# Fitting a nanobody to a helical patch on an EthD family reductase

How does a binder grip a surface that offers so little side chain to hold? This site on a bacterial EthD family reductase is largely helical, with alanines and a glycine set among larger nonpolar residues and a charged glutamate.

Target sequence: MVVVSVFYPISGSTFFDMNYYLTSHVPLVQRLLEPMGLRQTTVLRGTASGSGGPPDYYLIADLFFDDAETMGAALAAHGPETQADIAQFTDSAPIIQISEVIDL

Starting nanobody (VHH): QVQLQESGGGLVQPGGSLRLSCAASGFTEGVLADSWVRQAPGEGREWVSTIRYRGGKPYYADSVEGRFTIARDNVKNTLYLLMDSLKSDDTAVYYCARMGWDRETGFIQYWGQGTQVTVSS

All structures and binding outcomes here are computed predictions, not measurements. Numbering runs sequentially along each chain and follows no antibody scheme.

The site comprises helical target residues from A68 to H78, loop residues P35 and M36, and strand residue I98. Every mutation is in the binder, and each candidate is made from and compared with the incumbent, the best design so far.

## Candidate 1: S35D and Y53S

Binder S35 in CDR1 grazes target A76, and Y53 in CDR2 grazes target E69. Do S35D and Y53S together hurt or help binding?

They are predicted to hurt badly, and the starting design remains the incumbent. The candidate cannot be placed reliably on the target. Burying an aspartate's charge near an alanine could be costly, but the loss of the tyrosine ring may also matter.

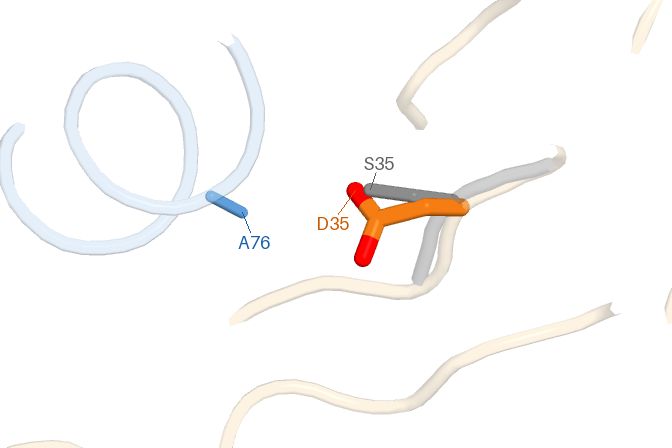
S35D beside target A76, with the old side chain gray, the new one orange and target residues blue. These views use one predicted model apiece and draw its polar contacts as dashes; the text follows the consensus of the predictions, so the two can differ.

## Candidate 2: F107L

Binder F107 in CDR3 rests against target M71, L75 and I98. Does F107L raise binding?

It does, by a large predicted margin, and this candidate becomes the incumbent. L107 keeps target M71 and I98 but gives up L75. Extra contact therefore cannot explain the gain; the smaller, more flexible leucine may simply fit this nonpolar patch more comfortably than a rigid ring.

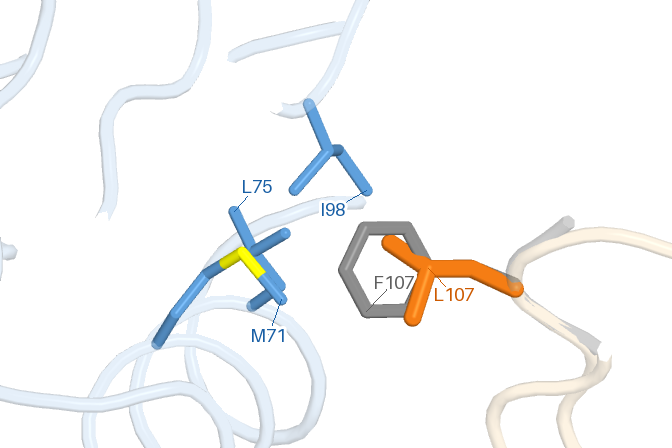
F107L with target M71, L75 and I98.

## Candidate 3: R52G and G55S

In CDR2, R52 lies against target E69 and hydrogen-bonds to target T70, while G55 has no lasting contact. Do R52G and G55S make the binder stick better?

Yes, predicted binding improves, and both mutations are carried forward. G52 only brushes target E69, and binder R54 loses its packing and salt bridge with that glutamate. S55, however, hydrogen-bonds to it through both backbone and side chain. Short polar contacts may suit the glutamate better than long, mobile arginines, though neither mutation is tested alone.

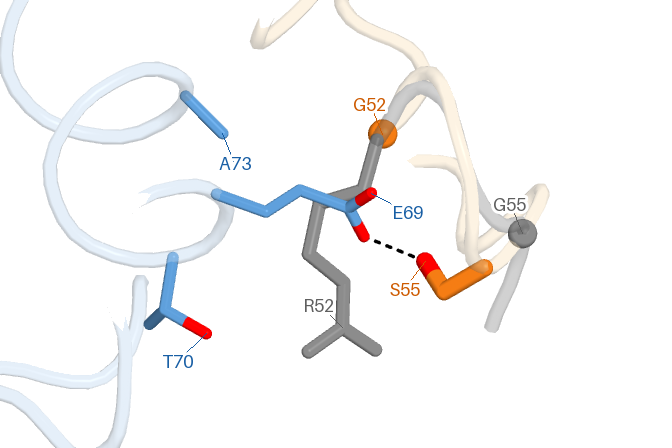
R52G and G55S with target E69, T70 and A73.

## Candidate 4: L32I

Binder L32 in CDR1 lies across target A68, E69 and G72. Would the L32I variant be a stronger or a weaker binder?

Much weaker, the prediction suggests, so leucine stays. I32 retains target E69 and G72 but loses A68. Isoleucine has the same atoms as leucine but branches closer to the backbone, which probably keeps it from covering the same stretch of helix.

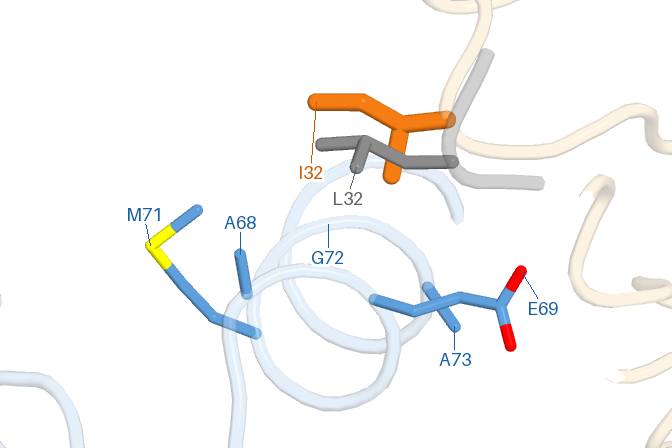
L32I with target A68, E69, M71, G72 and A73.

## Candidate 5: T50H and Y53M

In CDR2, T50 sits against target A73, and Y53 makes a backbone hydrogen bond with target E69. Do T50H and Y53M help or hurt?

They hurt predicted binding severely, and the incumbent stands. No dependable bound arrangement emerges. Methionine could in principle keep a backbone bond, so the likelier culprit is a histidine ring crowding the helix, although this pair cannot establish that.

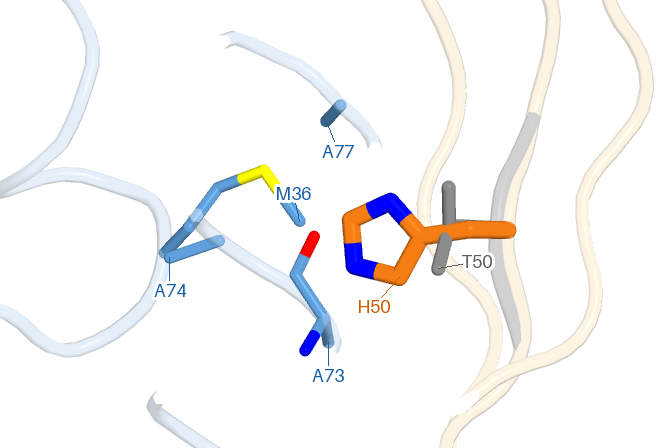
T50H laid onto the incumbent's pose, with target M36, A73, A74 and A77.

## Candidate 6: A33W and W101V

Binder A33 in CDR1 meets target A73, and W101 in CDR3 covers target M71 and I98. Do A33W and W101V raise binding?

They don't; predicted binding falls steeply, and neither is kept. The binder's position becomes too uncertain to assign contacts. Tryptophan may be too large for the space that alanine fills, while valine may leave the nonpolar patch underfilled.

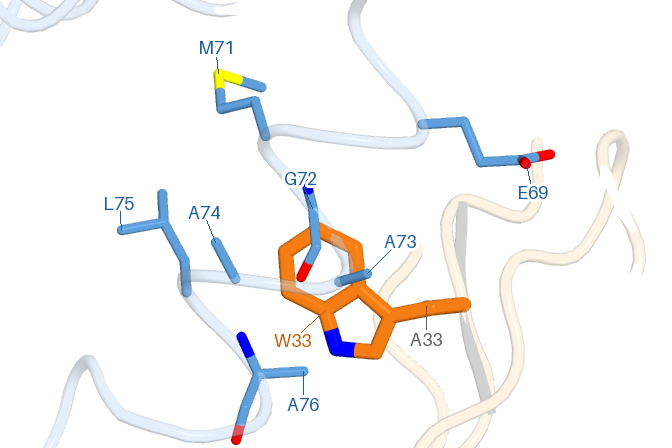
A33W laid onto the incumbent's pose, with target residues including G72, A73 and A76.

## Candidate 7: A33S and R54K

Binder A33 touches target A73, and R54 in CDR2 forms a backbone hydrogen bond with target E69. Does the binder stick better with A33S and R54K?

No, predicted binding is worse, so the incumbent holds. K54 preserves the backbone bond, but S33 only skims target G72, A73 and A76, and binder M99 loses target G72. A hydroxyl may be a poor match for this nonpolar face, though a cost from lysine cannot be excluded.

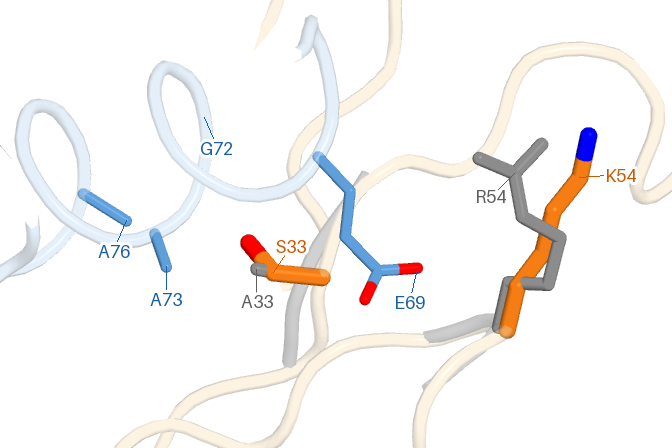
A33S and R54K with target E69, G72, A73 and A76.

## Candidate 8: M99I and R103P

In CDR3, M99 spans target G72, L75 and A76, while R103 has no regular partner on the target. Would M99I with R103P give a stronger or a weaker candidate?

A far weaker one is predicted, and both mutations are dropped. I99 misses target L75, and P103 makes no sustained contact. Binder L107 trades target I98 for L75, and binder L32 loses target G72. The shorter, branched isoleucine may disturb neighboring packing, or proline may reshape the loop.

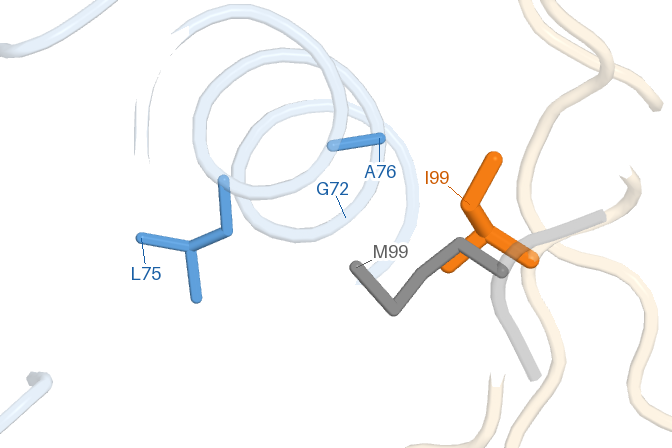
M99I with target G72, L75 and A76.

## Candidate 9: A33V and G100V

Binder A33 rests on target A73, while G100 in CDR3 has no consistent contact. Do A33V and G100V hurt or help?

Neither: predicted binding is about the same, and the incumbent stays. V33 touches target G72 as well as A73, and V100 remains unengaged. Position 33 seems to accept a slightly larger nonpolar group, with no evident reward for the added contact.

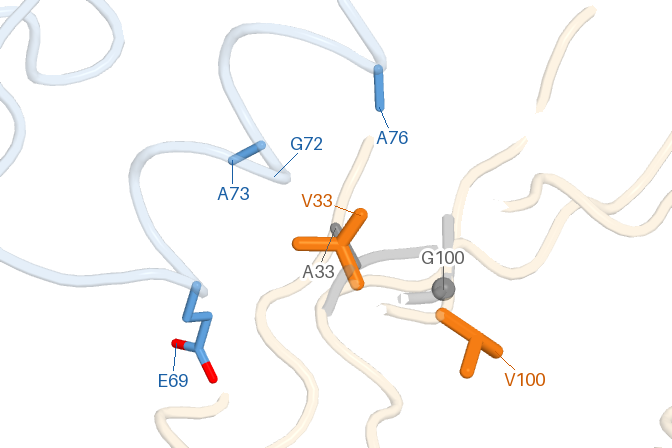
A33V and G100V with target E69, G72, A73 and A76.

## Candidate 10: L107I and Q109V

In CDR3, L107 contacts target M71 and I98, and Q109 leans on target A76. Do L107I and Q109V raise binding?

They don't; they lower it sharply in the prediction and are set aside. I107 retains only target I98, V109 has no lasting contact, and binder framework residue W47 loses target M36. Both new side chains branch near the backbone and may lack the necessary reach, but their effects cannot be separated.

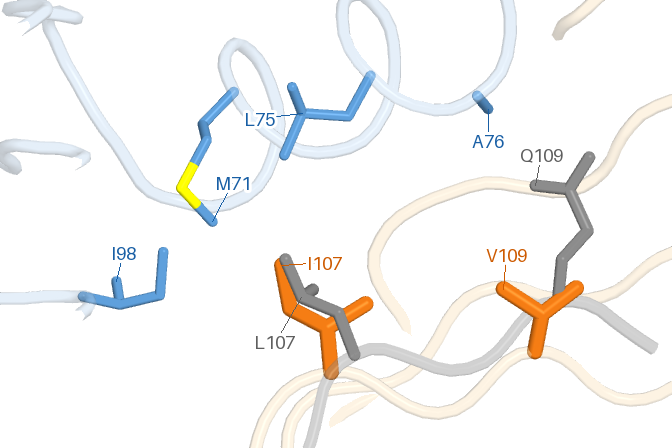
L107I and Q109V with target M71, L75, A76 and I98.

## Candidate 11: Y53F

Binder Y53 holds target E69 through a backbone hydrogen bond. Does Y53F make the binder stick better?

No, predicted binding stays roughly where it was, and tyrosine is retained. F53 makes the same backbone bond. The mutation removes only the ring's hydroxyl, so that group appears to contribute little.

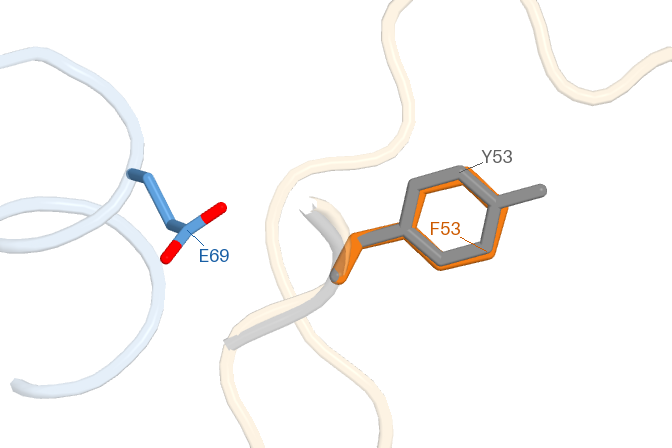
Y53F with target E69.

## Candidate 12: T50K

Binder T50 nestles against target A73. Would the T50K variant be stronger or weaker?

Far weaker, according to the prediction, and threonine stays. The model finds no convincing placement for this candidate. Lysine probably brings too much length, along with a charge that is hard to bury. Since T50K acts alone here, it also lends weight to the suspicion about T50H.

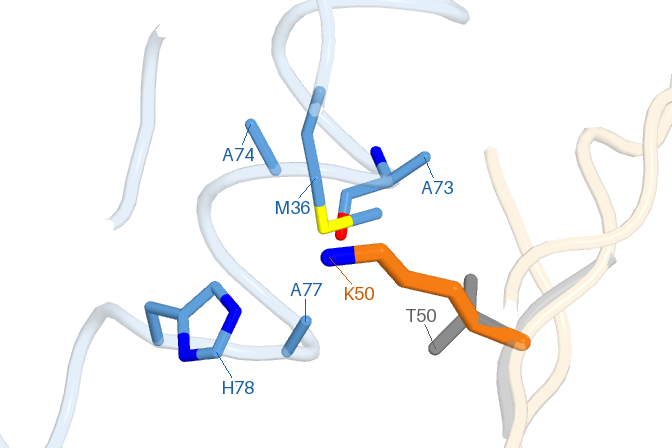
T50K laid onto the incumbent's pose, with target M36, A73, A74, A77 and H78.

## Candidate 13: Y53N and Y59W

Binder Y53 has its backbone bond to target E69, and Y59, also in CDR2, lies on target M36. Do Y53N and Y59W help or hurt?

Neither, as modelled, so the incumbent is unchanged. N53 keeps the backbone bond, which apparently needs no aromatic side chain. W59 reaches target A73 in addition to M36, yet the pair brings no net benefit.

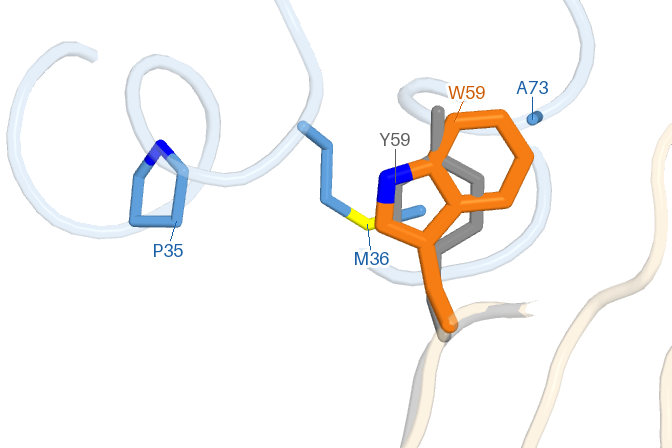
Y59W with target P35, M36 and A73.

## Candidate 14: M99L

Binder M99 stretches over target G72, L75 and A76. Does M99L raise binding?

It doesn't; it lowers predicted binding, and methionine stays. L99 holds target G72 and A76 but loses L75, as I99 does in candidate 8. Binder W47 also parts from target M36. Methionine's longer, unbranched chain seems to offer a reach that neither branched replacement matches.

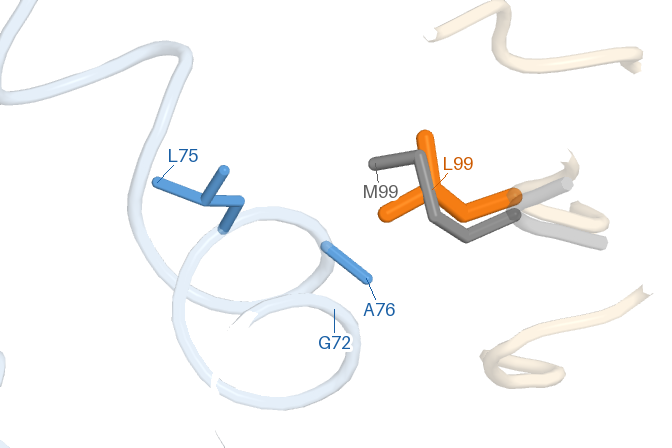
M99L with target G72, L75 and A76.

## Candidate 15: G100V and W101L

Binder G100 makes no persistent contact, while W101 presses on target M71 and I98. Do G100V and W101L make the binder stick better?

Yes, they improve predicted binding, giving a new incumbent. V100 still has no settled target partner, and L101 keeps only target I98, so the contacts do not explain the gain. Leucine may fit more easily, or valine may restrain the loop. G100V also appears in the neutral candidate 9, but is never tested alone.

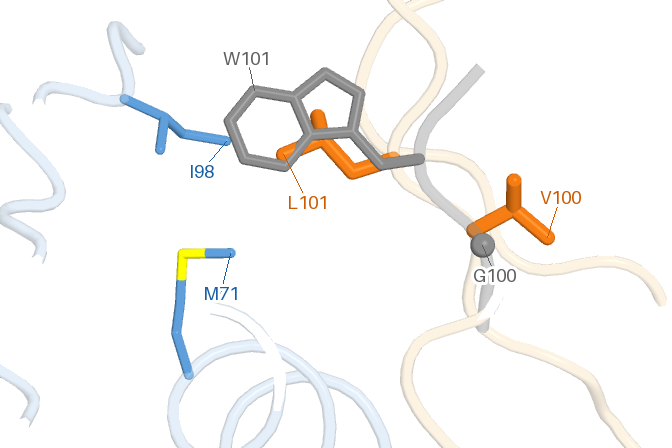
W101L and G100V with target M71 and I98.

## Candidate 16: T50V and G52N

Binder T50 abuts target A73, and G52 lightly touches target E69. Would T50V with G52N make a stronger or a weaker candidate?

Weaker, it seems from the prediction, and neither mutation is adopted. V50 keeps target A73, and N52 settles against target E69. However, binder S55 loses its side-chain hydrogen bond to that glutamate, while binder W47 and Q109 lose target M36 and A76, respectively. Asparagine may intrude on the serine's bond, or threonine's hydroxyl may be missed.

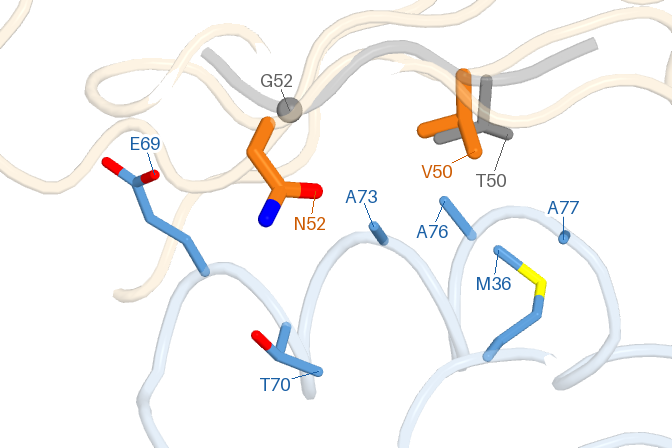
T50V and G52N with target M36, E69, T70, A73, A76 and A77.

## Candidate 17: L32H and G52A

Binder L32 covers target A68, E69 and G72, while G52 just reaches target E69. Do L32H and G52A hurt or help?

They are predicted to hurt greatly, and the incumbent stands. H32 keeps target A68 and G72 but loses E69, which binder A52 now contacts. Binder L107 gains target L75, and binder Q109 gains a hydrogen bond to the backbone of target A76. These additions leave the decline hard to explain from contacts alone. Polar histidine may replace leucine poorly, or the loop may need glycine's flexibility.

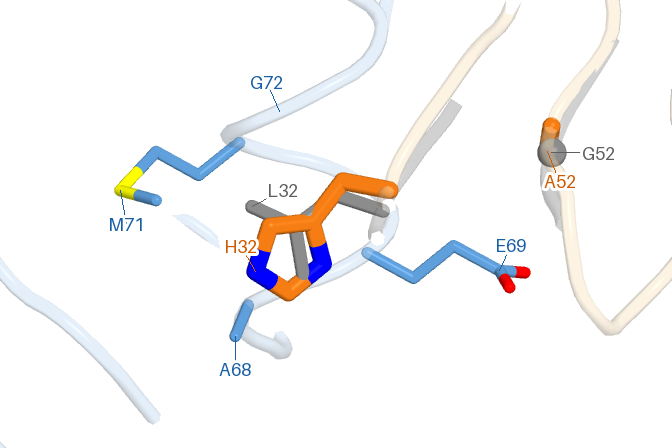
L32H and G52A with target A68, E69, M71 and G72.

## The best design in the series

Candidate 15 ranks highest, carrying R52G, G55S, G100V, W101L and F107L. It is predicted to bind far better than the start, and its interface is modelled with confidence.

Final nanobody: QVQLQESGGGLVQPGGSLRLSCAASGFTEGVLADSWVRQAPGEGREWVSTIGYRSGKPYYADSVEGRFTIARDNVKNTLYLLMDSLKSDDTAVYYCARMVLDRETGLIQYWGQGTQVTVSS

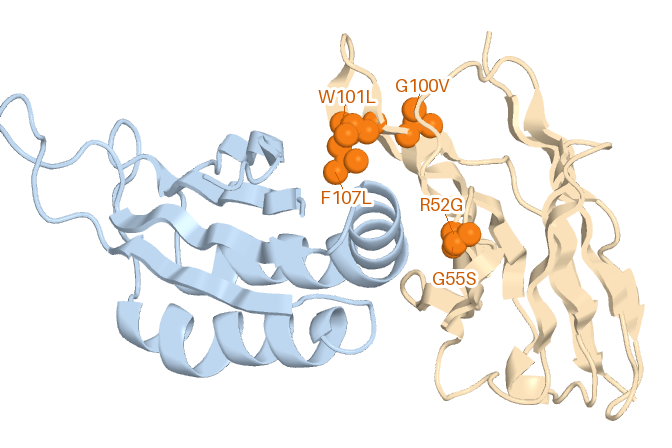
The whole final complex, with the target pale blue, the binder pale orange and side chains that differ from the start as orange spheres.

## What this target wants from a binder

Against target A73, the predictions favor compact residues: threonine at binder position 50 and alanine at 33, where valine also appears tolerable. Around them, they favor side chains with reach: leucine at 32 for target A68, E69 and G72, and methionine at 99 for target G72, L75 and A76. Binder Q109 also meets target A76, while binder aromatics W47 and Y59 cover target M36, with W47 extending to target A77 and H78.

At target E69, the favored arrangement uses backbone hydrogen bonds from binder positions 53 to 55, with glycine at 52 and a serine hydroxyl at 55. The side chain at 53 has some freedom, and a salt bridge appears unnecessary. Near target I98, the predictions prefer leucine to phenylalanine at binder position 107, and favor leucine at 101 when paired with valine at 100.

The predictions argue against bulky or charged residues at binder position 50, isoleucine at 32 and branched replacements at 99. Paired mutations also cast doubt on tryptophan or serine at 33, histidine at 32, and isoleucine at 107 with valine at 109. Across this site, they favor a well-fitting shape over a larger side chain or an extra contact.